Nanobody substitutions against a Desulfovibrionaceae UPF0235 protein

The starting design was a nanobody modelled against the strands of UPF0235 protein SAMN02745702_02688, from Desulfovibrionaceae. All structures and outcomes here were computed rather than measured, with each effect judged by comparing predicted interfaces.

Target: MPLPEYAKQHDSEHWTLDVWVQPGAKKSQVEGLHDGCLKIRLMAPAVENKANKALVAFIAKELSLKKNKVQIFRGEKNRRKTVMVEAGAEPSWPV

Starting nanobody: QVQLQESGGGLEQPGGSLRLSCATSGVIDGILRIGWYRQAPGKQRELVATFIILSNIKYADFVEGRFTISRDNAKNTVYLQMNGLRPEDTAVYYCHASILDEETNDLKDYWGQGTQVTVSS

Here is the predicted structure of the unmutated complex.
Amino acid sequence: MPLPEYAKQHDSEHWTLDVWVQPGAKKSQVEGLHDGCLKIRLMAPAVENKANKALVAFIAKELSLKKNKVQIFRGEKNRRKTVMVEAGAEPSWPV
Amino acid sequence: QVQLQESGGGLEQPGGSLRLSCATSGVIDGILRIGWYRQAPGKQRELVATFIILSNIKYADFVEGRFTISRDNAKNTVYLQMNGLRPEDTAVYYCHASILDEETNDLKDYWGQGTQVTVSS
Repeated sequence: MPLPEYAKQHDSEHWTLDVWVQPGAKKSQVEGLHDGCLKIRLMAPAVENKANKALVAFIAKELSLKKNKVQIFRGEKNRRKTVMVEAGAEPSWPV
Repeated sequence: QVQLQESGGGLEQPGGSLRLSCATSGVIDGILRIGWYRQAPGKQRELVATFIILSNIKYADFVEGRFTISRDNAKNTVYLQMNGLRPEDTAVYYCHASILDEETNDLKDYWGQGTQVTVSS
């Protein structure tokens, strides 16, 4: 099956997700797509380190991965981020 | 632009040691893999050791615990410590990186020019 627009596979264990992150939400949730990115609202203050940690934890939970298998690859200071995940099989994509 | 510059090669005796260095052009984000390949005369280029993102390391079987890859992120440098050198380790050693293109997120491979390691027989 083709990958979602926001996801790419780079080898047997590594995928990236392009995400659009909006901090300061009442609840963390996936909100569909934004410009080809997975749009995520985060229940976290708009403080760079806290929002980034919340994003990693949220994605790990959504994909059923341990936190140490998820890393922000690019855009740590931007709303548009590239997140790398390591998994033994293709993750279940939320949309 | 990504540039990789190797150093530390040379001539050594069997059982000796060398430390190879690979300086990067200061690009530290987007790297999926960074490490070392080698090519002996008449042979194809082969993996020696590489970091893979999330602190994974892979060594080729022929390394047999003799080589150690390490990195210094403050200096943007990757090292290969080579101990217990053998004549069959004679080769040009290349630094290699696989890096996501910022616009497409496709992987691109980057290679240094290589550094010669020669182990006398």

Residues are numbered sequentially along each chain, not by an antibody scheme. In CDR1, D29 lay against target R74, L32 rested on target H14 and M84, and R33 formed a salt bridge with target D11. In CDR2, I53 packed on target Q71, F73 and M84, L54 met target K69, Q71 and E86, and N56 hydrogen-bonded to that same glutamate.

CDR3 reached across the site. L100 and L107 shared target H10, L100 also covered target F73, and E102 leaned on target R74. Backbone hydrogen bonds tied L100 and D101 to target R74, and T104 to target K8. N105 hydrogen-bonded to target D18, and D106 paired with the charge of target K8. Each round changed the nanobody and was compared with the reference, meaning the best design up to that point.

1. G30N+L54K scored below the starting design. G30 had only grazed target F73 and R74, while L54 had packed on target K69, Q71 and E86. The variant had no reliable pose from which to read new contacts. Asparagine adds a side chain and restricts the backbone where glycine did neither, and lysine brings a positive charge near target K69. Either could have mattered, and the pair was dropped.

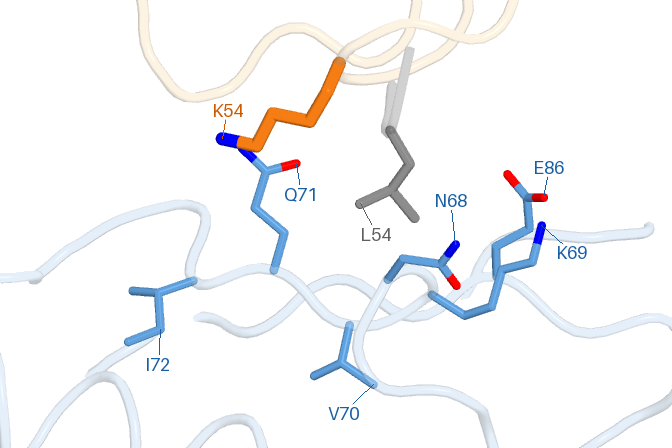
L54K laid onto the earlier design's pose, with the old side chain gray, the new one orange, and target residues including K69, Q71 and E86 blue. Here and below, any dashes link polar atoms that lie close in one sampled model; a bond that most other predictions lack is treated as absent in the text.

2. L100Y also scored below the reference. This CDR3 leucine had packed on target H10 and F73 while making a backbone hydrogen bond to target R74. With tyrosine, the complex could not be placed confidently. A long, rigid ring may not have fitted where the backbone was already held close to the target.

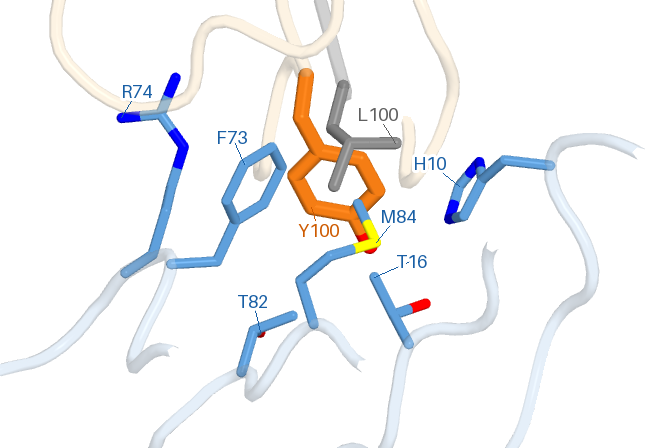
L100Y with target H10, T16, F73, R74, T82 and M84.

3. With L100F, the design again scored lower. The pose was uncertain, leaving no dependable counterpart to leucine's contacts with target H10, F73 and R74. Phenylalanine lacks tyrosine's hydroxyl, so the two results together pointed to the size or shape of the ring as the likely difficulty. L100 stayed.

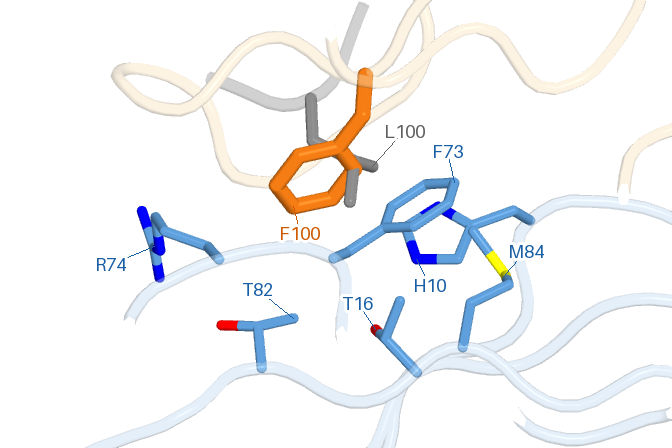
L100F among target H10, T16, F73, R74, T82 and M84.

4. I53W+E102Y scored above the reference and replaced it. In CDR2, W53 kept isoleucine's packing on target Q71, F73 and M84, reached target H14, and added a hydrogen bond to target Q71. An indole offers both a broad nonpolar face and a hydrogen-bond donor, which plausibly suited this mixed surface. In CDR3, Y102 packed on target R74 as glutamate had, now with a ring of the kind that often lies well against arginine. Elsewhere, D29 gained a salt bridge to target R74 and N105 a hydrogen bond to target T82, while L32 left target M84 and L54 left target Q71. The new contacts were more evident at position 53, but neither substitution was tested alone.

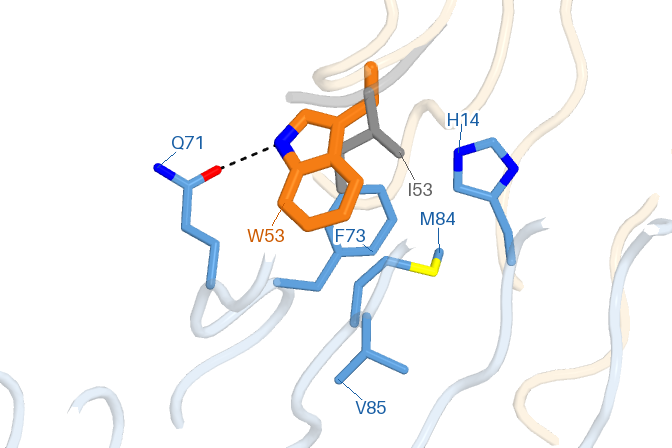
I53W with target H14, Q71, F73, M84 and V85.

5. L107F came in far below the new reference. In that reference, this CDR3 leucine only brushed target H10, and the phenylalanine variant had no trustworthy pose. So light a contact did not explain so large a drop. Perhaps the leucine helped shape the loop in a way the ring could not.

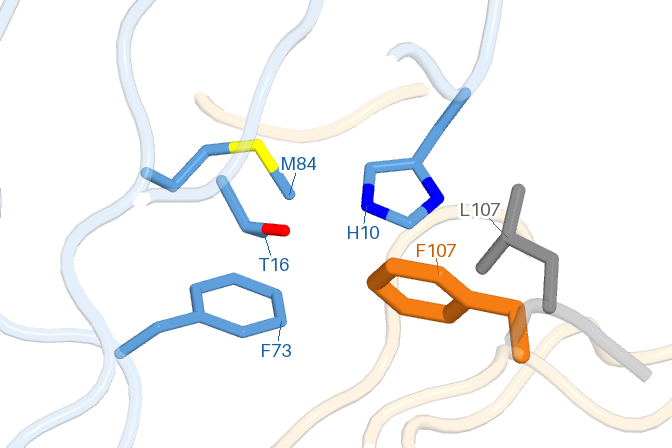
L107F near target H10, T16, F73 and M84.

6. I52L scored below the reference. The CDR2 isoleucine had made glancing contact with target H14, whereas leucine made no consistent contact, and nearby L54 lost its packing on target E86. The two side chains are the same size but branch at different carbons. Isoleucine's branch next to the backbone may have helped position the neighbouring residues.

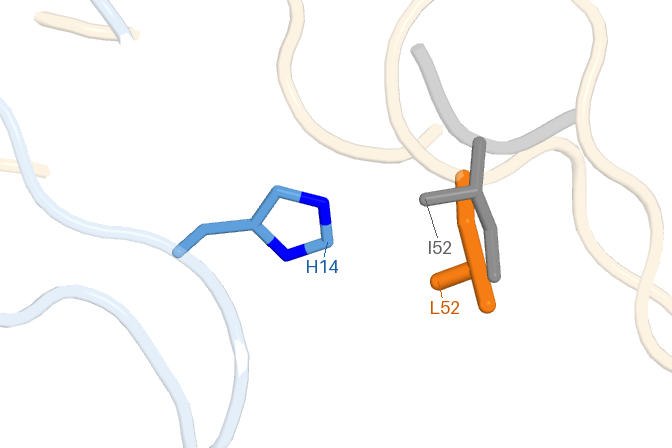
I52L beside target H14.

7. The pair G30R+S55L scored far lower than the reference. G30 had sat at the edge of target F73 and R74, and S55 in CDR2 had no persistent contact. No confident arrangement emerged for the variant. An arginine could have crowded or repelled target R74, and leucine could have unsettled CDR2, but the two effects could not be separated.

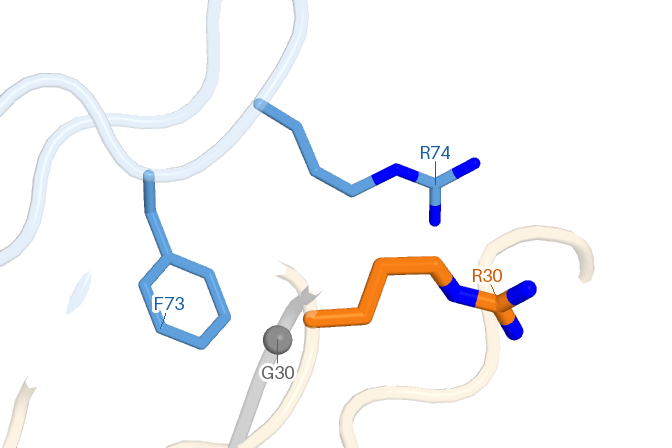
G30R with target F73 and R74.

8. L54K, this time alone, scored about level with the reference. Leucine's packing on target K69 and E86 gave way to lysine packing on target Q71, with no salt bridge to target E86. L32 regained target M84 and L100 picked up target T16, so gains and losses may have balanced. The substitution was not kept. Its neutrality cast suspicion on G30N in round 1, although the reference had changed in between.

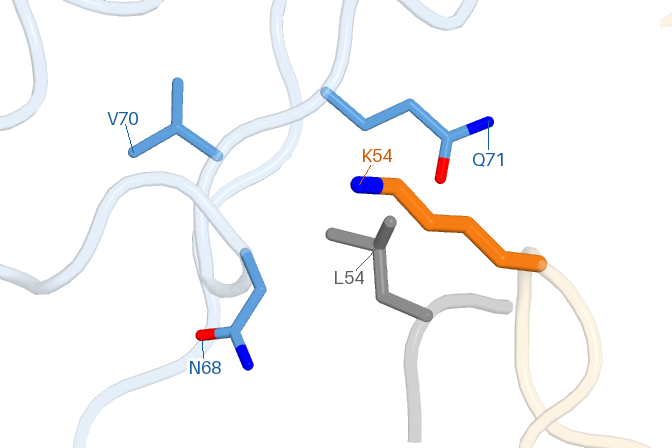
L54K with the old binder laid onto the new pose, beside target N68, V70 and Q71.

9. L32Q+L107V fell far below the reference. L32 in CDR1 had packed on target H14, and L107 had lightly touched target H10. The variant's placement was too uncertain to show what became of either contact. One leucine turned polar and the other shorter, so reduced nonpolar packing was a reasonable guess, though neither change could be singled out.

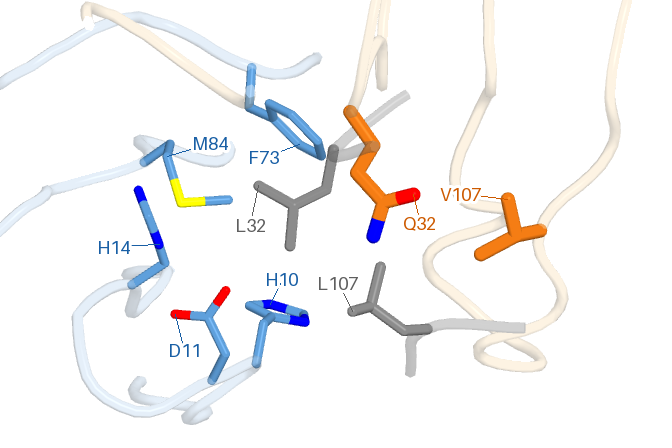
L32Q+L107V with target H10, D11, H14, F73 and M84.

10. I99Y scored beneath the reference. The CDR3 isoleucine had no steady contact with the target. Tyrosine just reached target R74, but the salt bridge between that arginine and the nanobody's D29 disappeared. A marginal new contact seemed a poor trade for the charge pair.

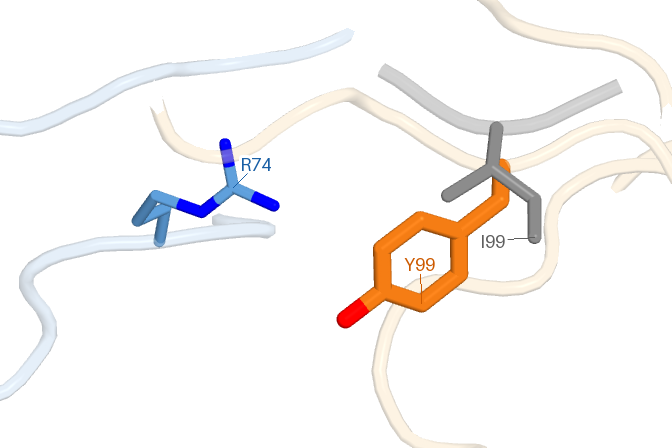
I99Y next to target R74.

11. For D101Y, the score was again below the reference. D101 had made a backbone hydrogen bond to target R74, and the tyrosine variant yielded no reliable pose. Since a backbone bond need not depend on the aspartate side chain, the ring's bulk or its effect on the shape of CDR3 was a plausible cause.

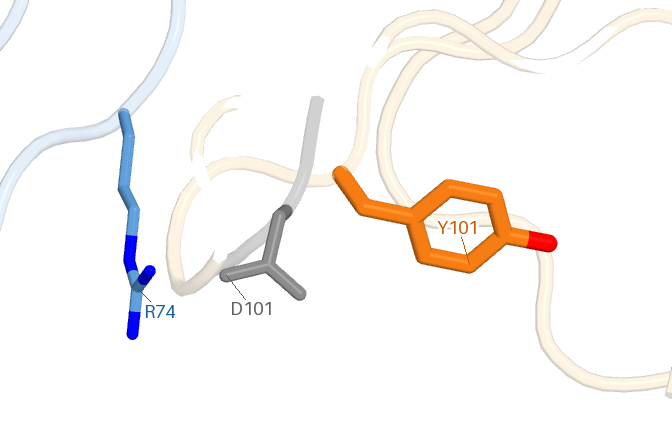
D101Y alongside target R74.

12. L54V scored far above the reference and was carried forward. Valine kept the packing on target K69 and E86, added target N68, and made a backbone hydrogen bond to target E86. Next door, W53 gained a backbone hydrogen bond to target H14 and packing on target K69 and V70. The shorter, beta-branched side chain apparently let CDR2 settle closer than either leucine or lysine had allowed. The gain came despite two losses in CDR3: L100's packing on target H10 and D101's backbone bond to target R74.

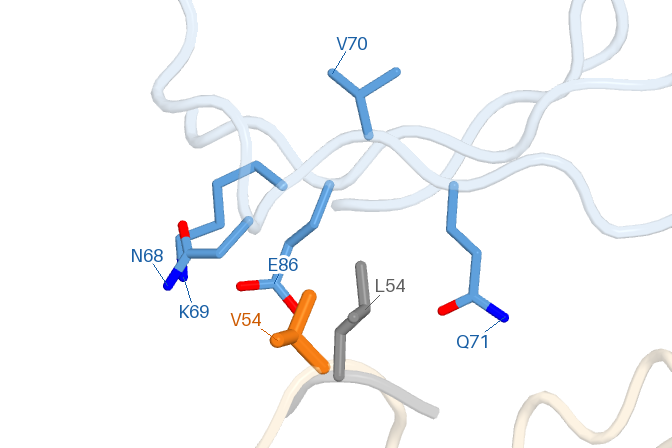
L54V with target N68, K69, V70, Q71 and E86.

13. D29N scored far below this reference. The CDR1 aspartate had made a backbone hydrogen bond to target R74, whereas asparagine packed on target F73 instead. Y102 and N105 picked up hydrogen bonds to target R74, the first a backbone bond, but W53 lost target V70. Because the two side chains are nearly the same shape, the result suggested that negative charge mattered beside the arginine, and that new hydrogen bonds did not make up for its removal.

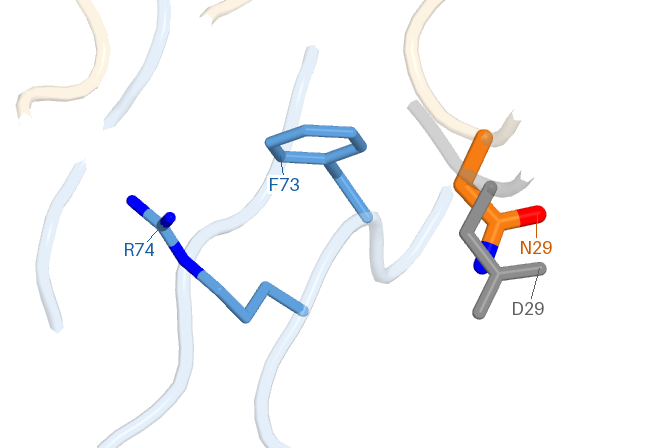
D29N with target F73 and R74.

14. G30Y likewise ended far below the reference. Where glycine had skimmed target F73 and R74, tyrosine packed on the phenylalanine. However, both D29 and L100 lost their backbone hydrogen bonds to target R74. The added bulk, or the loss of glycine's flexibility, probably displaced the loops. That reading also fitted the paired substitutions of rounds 1 and 7.

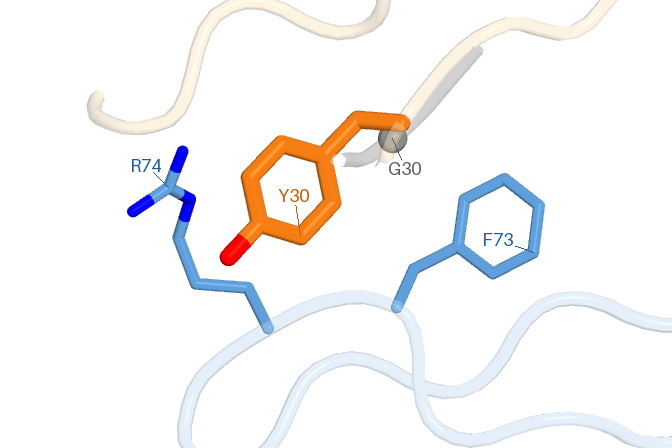
G30Y against target F73 and R74.

15. D101S+T104S scored above the reference and took its place. D101 by then had no steady target contact, and serine just touched target R74. At position 104, serine gave up threonine's backbone hydrogen bond to target K8 and made no lasting contact. N105 shifted, losing its hydrogen bond to target T82 while gaining packing on target K8 and a backbone hydrogen bond to target H10. Two smaller side chains may have let CDR3 reseat itself, in contrast to the bulky tyrosine tried at 101, but the credit belonged to the pair.

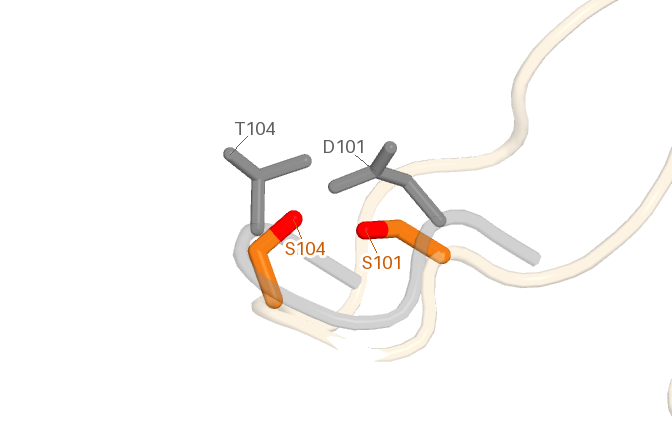
The nanobody's D101S+T104S, with no target residue close enough to be drawn.

16. D106Y scored below the reference and was not kept. The CDR3 aspartate had formed a salt bridge with target K8, and tyrosine merely packed against that lysine. The ring preserved contact, but the lost charge pairing was the likely cost.

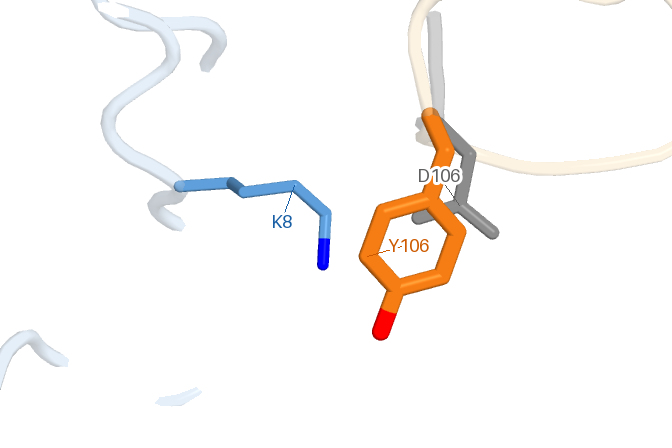
D106Y beside target K8.

The best design was the one from round 15, carrying I53W+L54V+D101S+E102Y+T104S. It scored far above the start, and its interface was predicted with confidence.

Final nanobody: QVQLQESGGGLEQPGGSLRLSCATSGVIDGILRIGWYRQAPGKQRELVATFIWVSNIKYADFVEGRFTISRDNAKNTVYLQMNGLRPEDTAVYYCHASILSYESNDLKDYWGQGTQVTVSS

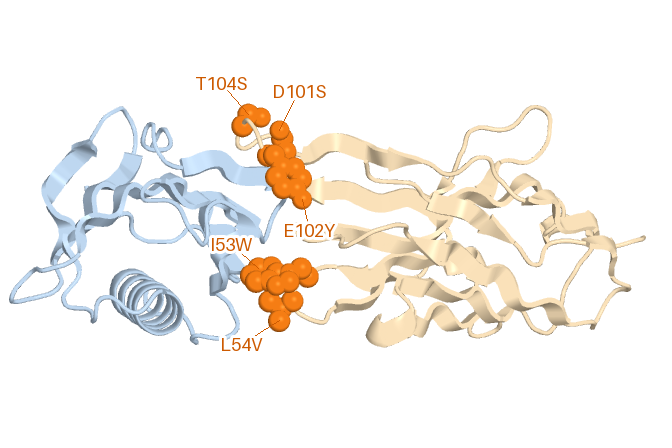
The whole final complex, with the target pale blue, the nanobody pale orange, and side chains that differ from the start as orange spheres.

Against this target, the predictions favored a closely seated CDR2 with a large aromatic at 53 and a compact, branched side chain at 54. In the final model, W53 spread over target H14, K69, V70, Q71, F73, M84, V85 and E86, with hydrogen bonds to target H14 and Q71. V54, the only substitution that brought a gain on its own, met target N68, K69 and E86, while N56 hydrogen-bonded to the glutamate.

They also favored acidic residues at 29 and 106, forming salt bridges with target R74 and K8. The nanobody's R33 paired with target D11, though it was never varied. Leucine was preferred to aromatics at 100, where it packed on target T16, F73 and T82 and made a backbone bond to target R74. The leucines at 32 and 107 rested on target H14 and H10, and N105 engaged target K8 and H10. Y102 against target R74 and the small serines at 101 and 104 were supported only as parts of pairs.

The predictions argued against replacing G30, neutralizing D29 or D106, swapping I52 for leucine, and placing aromatic rings at 99, 100, 101 or 107. Extra packing was a poor exchange wherever it cost a salt bridge or the backbone bonds from D29 and L100 to target R74.